# Tuning a minibinder against a lactoylglutathione lyase family enzyme

The target is a catechol 2,3-dioxygenase-like enzyme of the lactoylglutathione lyase family, from Flavobacteriales. The site spans several strands bearing aromatic and charged side chains, along with a loop and a short helix.

Target sequence: MIKFKYVILYVEDVELSMNFYKNTFGSEIKFITPEKDYGELLTGETSLSFASVSLANSNIKKGFLTAKKEDKPFGIELGFATDDVEALVEKALKNGSVLYEDIAVKPWGQKTAYIKDPSNYLVEICTEMQ

Starting minibinder, 90 residues: SIPVDEDEVREKFRAAYAAAKDEDEAYLLVKKAIAEVTGMPEPSPSEMLATIFENAMLVFKIIDNGGKGPISAEQAIEKSANDFIRAARQ

Modelled complex:
């Protein structure tokens, strides 16, 4: 049996990243290890999870690129849908994200915005599609 | 797979949980026990760390609830050891 078990973001500060998602999107923290090097959000069958860059380096011998403030974000995104994009963007900015693409109305009517989370990962905030 | 002595795993895990005051300490002591029984560095794969911590939380949730729950604390400790033994054989 194959399961889509987790998506793990490699970050410098696991607790900071997880608190951002909790405080901004209302995500519940399932746990954070006592060493603060790994944690999971309670996001259904697939966990949005976080590992410190240090822990991830111990597992990935060939290495990886890190998400850095001065670089373009990686070509991945997390999407959060809301009925009030303006309010959620304002909340995300208060909680330590930075605006990457401002609120826009797409040709199909969807509102979208993009932020970089505190660990420089791309996050889309949008309305639901009809 | 990693060869392990099941009796040694059970003994070391029981000792770890007996020495721990809470789930955080149990998690740390179980990681050390695994390193001792395997002769390898402490575990680092995310799924293994999550399994160790979830089992530690279960044990101490039962202890903190006066030993009441769907299983006993001893059964939860055995589950913790069995989960590792199963993973080591794969």
């Amino acid at each position: 049996m194959i399961k889509f078990k987790y998506v793990i973001l490699y970050v410098e500060d696991v607790e900071l990243s997880m608190n951002f998602y909790k405080n901004t999107f209302g995500s519940e923290i399932k746990f954070i290890t006592p060493e603060k090097d790994y944690g999971e959000l309670l996001t259904g069958e697939t966990s949005l999870s976080f590992a410190s860059v240090s822990l991830a380096n111990s597992n990935i011998k060939k290495g990886f690129l890190t998400a850095k403030k001065e670089d373009k974000p990686f070509g991945i995104e997390l999407g959060f849908a809301t009925d009030d994009v303006e309010a959620l963007v304002e909340k995300a900015l208060k909680n330590g994200s930075v605006l990457y693409e401002d609120i826009a109305v797409k040709p199909w009517g969807q509102k979208t915005a993009y932020i970089k989370d505190p660990s420089n990962y791309l996050v889309e905030i949008c309305t639901e599609m009809q | 797979s990693i060869p392990v002595d099941e009796d040694e795993v059970r003994e070391k895990f029981r000792a770890a949980y007996a020495a721990a005051k809470d789930e955080d300490e149990a998690y740390l002591l179980v990681k050390k026990a695994i390193a001792e029984v395997t002769g390898m560095p402490e575990p680092s794969p995310s799924e293994m760390l999550a399994t160790i911590f979830e089992n530690a939380m279960l044990v101490f949730k039962i202890i903190d609830n006066g030993g009441k729950g769907p299983i006993s604390a001893e059964q939860a400790i055995e589950k913790s050891a069995n989960d590792f033994i199963r993973a080591a054989r794969q």

The binder's second helix lies against the target loop at T33, P34 and E35. Its third helix crosses the strands near target F31 and Y38, and the loop connecting these helices meets target N59.

Each trial edits the best design so far, called the parent. All structures and binding effects here are computed predictions, not measurements.

## 1. L28T and P45Q

Binder L28, in the second helix, rests against target P34 and E35, while P45, in the connecting loop, only grazes target N59. The predicted verdict on L28T with P45Q is essentially unchanged binding, so the parent stays.

T28 has no lasting target contact, and Q45 still just brushes N59. The leucine's packing seems dispensable, though the two edits could offset each other.

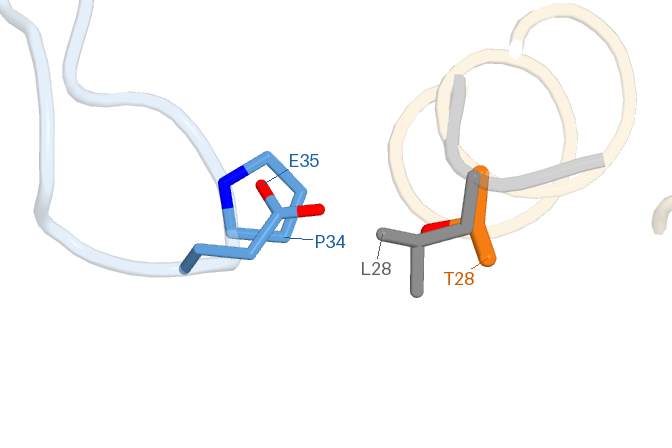
Binder L28T near target P34 and E35, with the old side chain gray, the new one orange and target residues blue. Dashes in these pictures mark polar contacts in a single prediction; the discussion ignores those that don't recur across predictions.

## 2. F53Y

Binder F53, in the third helix, sits against target F31, T33 and P34. F53Y is predicted to strengthen binding to the target, and it joins the parent.

Y53 touches the same residues. Tyrosine keeps the ring and adds a hydroxyl that may suit the partly polar loop, but no new contact explains the gain.

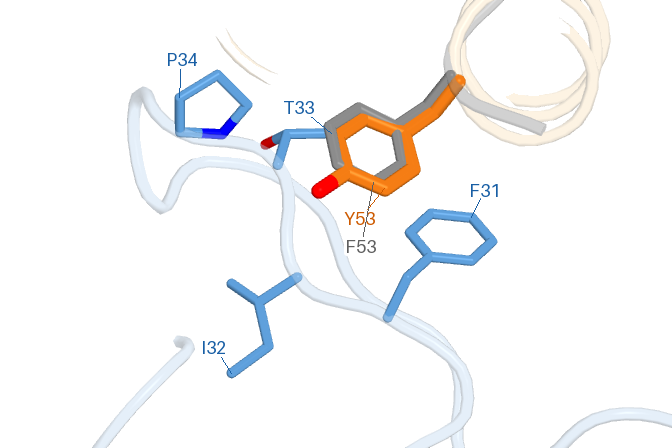
Binder F53Y beside target F31, I32, T33 and P34.

## 3. Y27I and P45H

Binder Y27, in the second helix, leans on target T33 and P34, and binder P45 skims target N59. Predicted binding verdict for Y27I with P45H: much worse.

The model finds no reliable placement for this variant. Losing the flat ring against the target's proline is a plausible cause, but this trial cannot separate the edits.

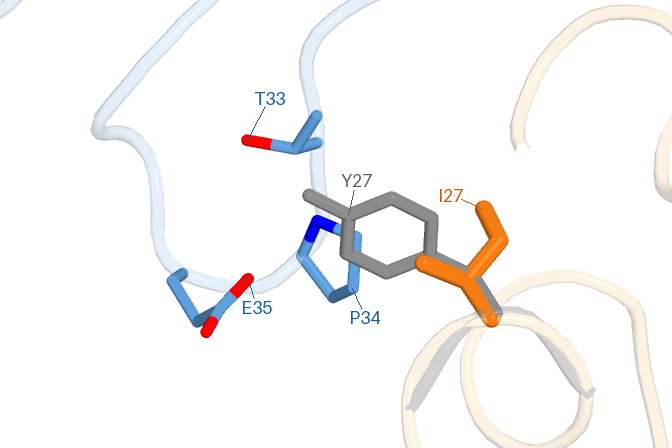
Binder Y27I overlaid on the parent's pose, with target T33, P34 and E35.

## 4. Y27M

Here binder Y27 alone changes, offering target T33 and P34 a flexible methionine. From what the model says, Y27M likely diminishes binding sharply.

The bound arrangement is again uncertain. Hydrophobic character alone appears insufficient here, perhaps because proline packs particularly well against an aromatic face.

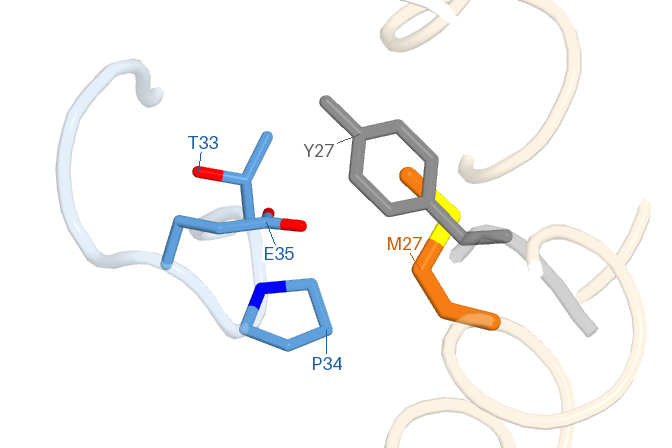
Binder Y27M near target T33, P34 and E35.

## 5. S46G

Binder S46, at the start of the third helix, touches target Y38. The computed verdict on S46G is reduced binding.

G46 only grazes target Y6, I8, Y38 and E40, and its neighbors shift. Binder P45 gains packing against target Y38 and N59, and binder L49 trades target L55 for Y38. Binder S44 loses its backbone hydrogen bond to target N59, and binder E47 its packing against target K5. Glycine probably leaves space unfilled and loosens the helix.

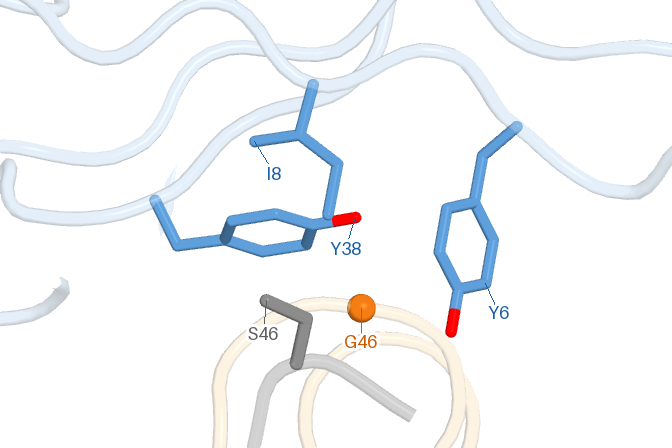
Binder S46G with target Y6, I8 and Y38.

## 6. Y27F

This edit removes the hydroxyl from binder Y27, whose ring meets target T33 and P34. Y27F weakens predicted binding to the target.

No dependable pose emerges, though the loss is smaller than with methionine. That suggests both ring and hydroxyl contribute. Y27 hydrogen bonds to target E35 in the starting design, but that bond is not evident in the current parent, so the hydroxyl's role is uncertain.

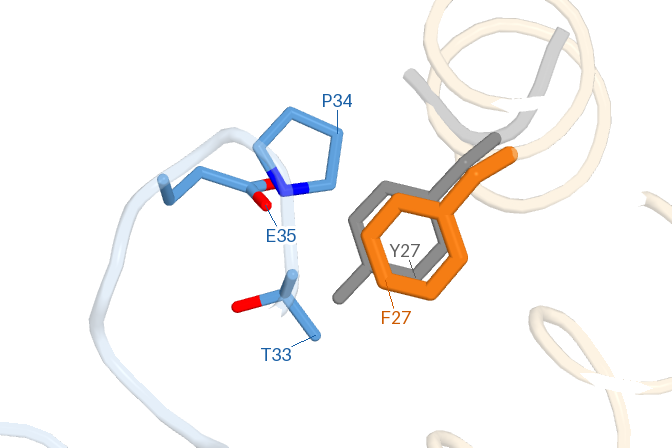
Binder Y27F beside target T33, P34 and E35.

## 7. E47D

Binder E47, in the third helix, lies against target K5 and forms a salt bridge with it. Modelled binding verdict for E47D: greatly worsened.

The variant cannot be placed with confidence, so contacts offer no explanation. Aspartate holds the same charge closer to the backbone and favors helices less, either of which might be costly here.

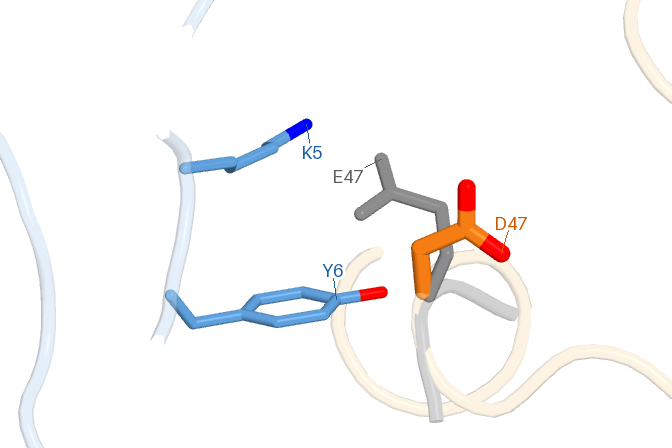
Binder E47D overlaid on the parent's pose, with target K5 and Y6.

## 8. S44D

Binder S44, in the connecting loop, makes backbone and side-chain hydrogen bonds with target N59. According to the model, S44D likely diminishes binding severely.

No clear binding geometry results. Aspartate cannot donate a hydrogen bond as serine's hydroxyl does, and its charge may be poorly accommodated against the target helix.

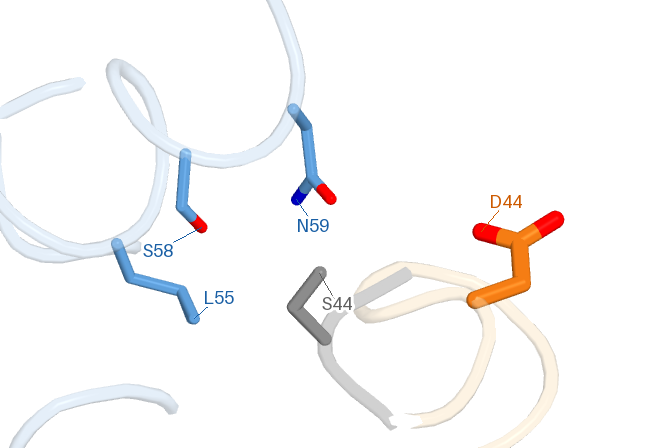
Binder S44D overlaid on the parent's pose, with target L55, S58 and N59.

## 9. K31R

Binder K31, in the second helix, forms a salt bridge with target E35. The predicted verdict on K31R is greatly reduced binding.

The model cannot settle on a complex. Since arginine keeps the positive charge, its longer reach or broader tip may be the problem.

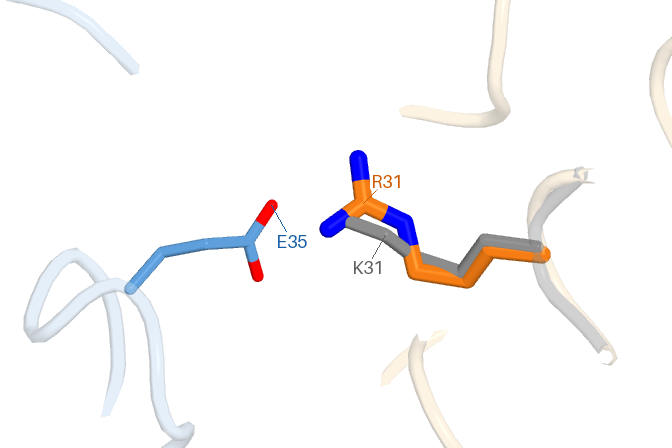
Binder K31R overlaid on the parent's pose, with target E35.

## 10. L49F

Binder L49, in the third helix, nestles against L55 on the target helix. L49F is expected to weaken binding to the target substantially.

There is no trustworthy pose to inspect. A larger, rigid ring may not fit where the two leucines meet.

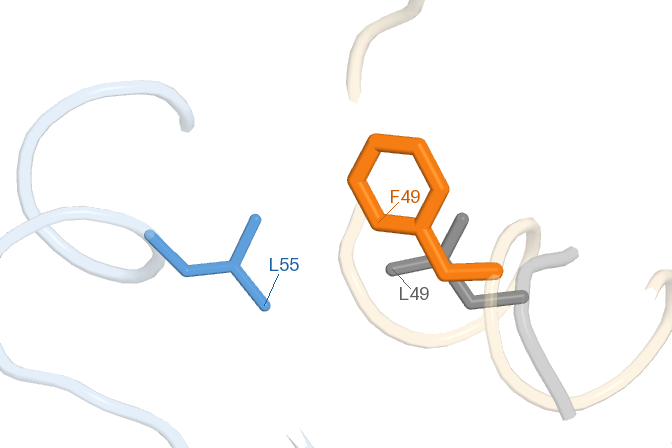
Binder L49F beside target L55.

## 11. S44T and E54V

Binder S44 hydrogen bonds to target N59. Binder E54, in the third helix, touches target F31 and forms a salt bridge with target K30, but also sits near the like-charged target E40. Predicted binding verdict for S44T with E54V: improved. Both edits enter the parent, alongside F53Y.

T44 keeps the hydrogen bonds and adds packing against target L55, plausibly through its extra methyl group. V54 stays against F31, giving up both the salt bridge and the likely repulsion. Either edit, or both, could account for the gain.

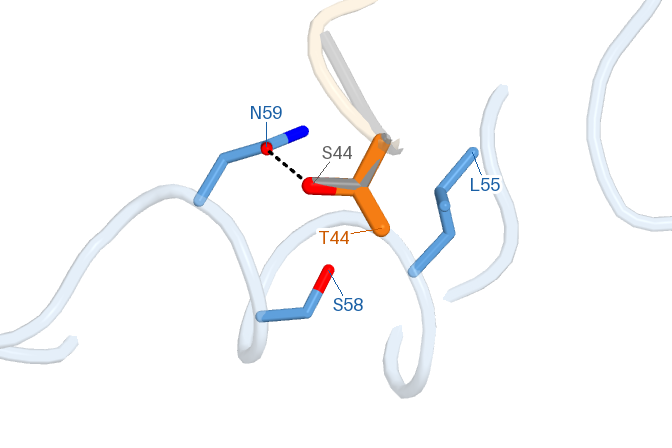
Binder S44T with target L55, S58 and N59.

## 12. Y27L and L49V

Binder Y27 contacts target T33 and P34, while binder L49 contacts target L55. From what the model says, Y27L with L49V likely diminishes binding by a wide margin.

The variant has no convincing placement. Earlier trials suggest that losing the Y27 ring could be enough, so the effect of valine at position 49 remains unknown.

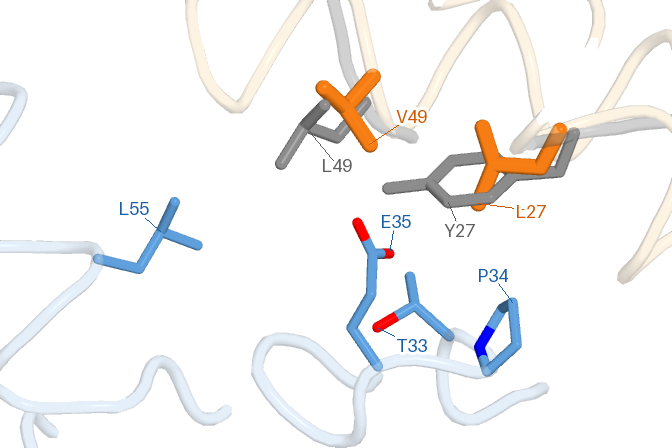
Binder Y27L and L49V overlaid on the parent's pose, with target T33, P34, E35 and L55.

## 13. E47K

In this parent, binder E47 has its packing and salt bridge with target K5, plus a backbone hydrogen bond to target Y6. The modelled verdict on E47K is far weaker binding.

The complex is left unresolved. Reversing the charge would put two lysines close together, making repulsion a likely cause.

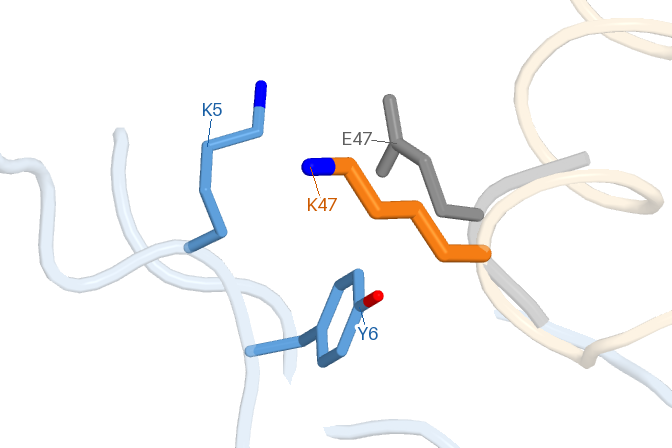
Binder E47K near target K5 and Y6.

## 14. D24F

Binder D24, in the second helix, touches target P34. D24F markedly weakens computed binding to the target.

No reliable pose shows why. The bulky ring may crowd the target loop, or the binder may miss an acidic residue that steadies the beginning of its helix.

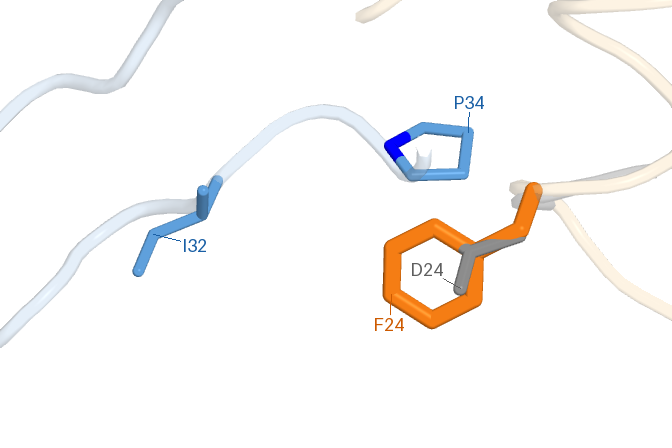
Binder D24F overlaid on the parent's pose, with target I32 and P34.

## 15. Y53I

Binder Y53 spans target F31, T33 and P34. Computed binding verdict for Y53I: worsened.

I53 holds on to F31 but loses T33 and P34. The shorter, branched side chain apparently cannot bridge strand and loop as either aromatic residue does.

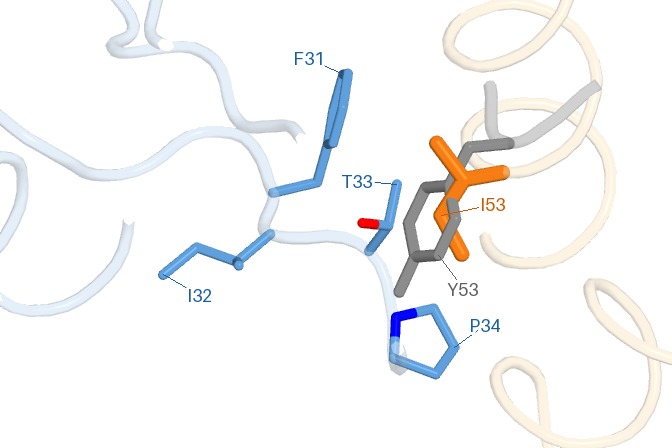
Binder Y53I with target F31, I32, T33 and P34.

## 16. E47S

This edit puts a small, neutral residue in place of binder E47, which pairs with target K5 and has a backbone hydrogen bond to target Y6. By the model's account, E47S likely has little effect on binding, and the parent keeps glutamate.

S47 retains the backbone bond but loses the K5 contacts. The salt bridge therefore looks optional, and the aspartate and lysine results probably reflect what those residues introduce.

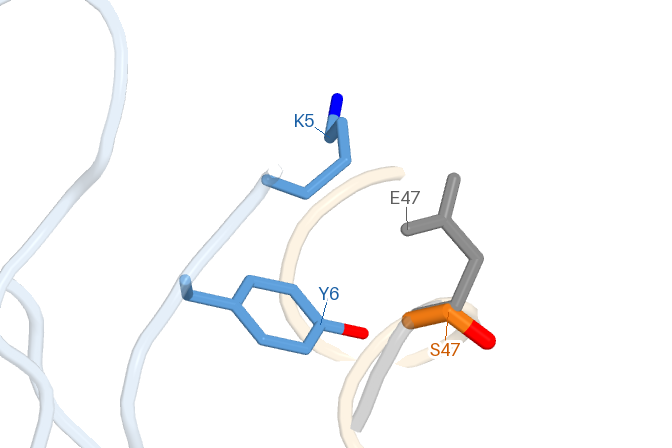
Binder E47S near target K5 and Y6.

## 17. M57V

Binder M57, in the third helix, lies against target F31. The predicted verdict on M57V is sharply reduced binding.

The model gives no firm placement. Valine may be too short to reach the ring, and its branching near the backbone is less suited to a helix.

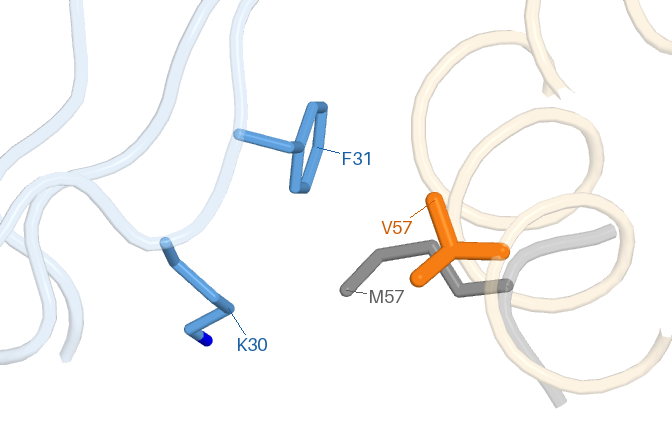
Binder M57V beside target K30 and F31.

## 18. S46F

Binder S46 rests against target Y38, and this edit gives it a large aromatic side chain. S46F is predicted to strengthen binding to the target greatly, and it joins the parent.

F46 keeps Y38 and also reaches I8, Y10 and A51 on the target's strands, plus L55 and A56 on its helix. The ring appears to fill a hydrophobic pocket that serine and glycine leave mostly empty.

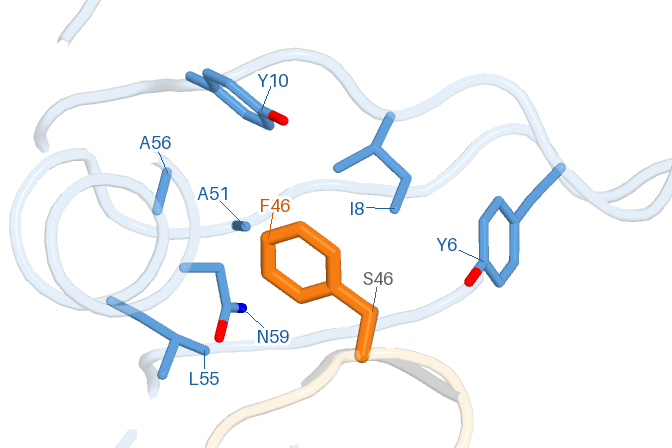
Binder S46F among target Y6, I8, Y10, A51, L55, A56 and N59.

## The resulting design

The best design overall carries S44T, S46F, F53Y and E54V, and its predicted binding is far better than that of the start.

Final sequence: SIPVDEDEVREKFRAAYAAAKDEDEAYLLVKKAIAEVTGMPEPTPFEMLATIYVNAMLVFKIIDNGGKGPISAEQAIEKSANDFIRAARQ

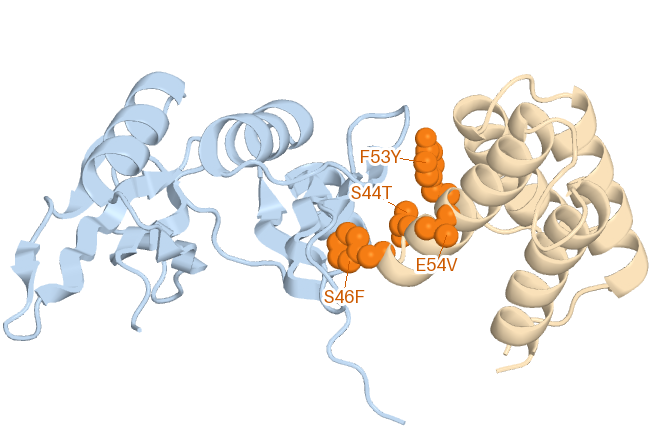
The whole final complex, with the target pale blue, the binder pale orange and side chains that differ from the start as orange spheres.

## What this target wants from a binder

The predictions favor phenylalanine at binder position 46, in the hydrophobic pocket between the target's strands and helix. They also favor aromatic rings at binder positions 27 and 53, against target T33 and P34, with tyrosine ahead of phenylalanine at both.

Around these anchors, the favored binder keeps L49 against target L55, M57 against target F31, K31 paired with target E35, and D24 beside target P34. Binder position 44 suits a small hydroxyl-bearing residue that hydrogen bonds to target N59. Threonine there and valine at 54 are supported only as a pair. Binder position 47 accepts glutamate or serine, and positions 28 and 45 tolerate the one joint change tried.

The predictions argue against nonaromatic residues at binder positions 27 and 53, glycine at 46, aspartate at 44 or 47, lysine at 47, arginine at 31 and valine at 57. Added bulk seems to pay only where the target has room: phenylalanine brings a large predicted gain at 46, but large predicted losses at 24 and 49.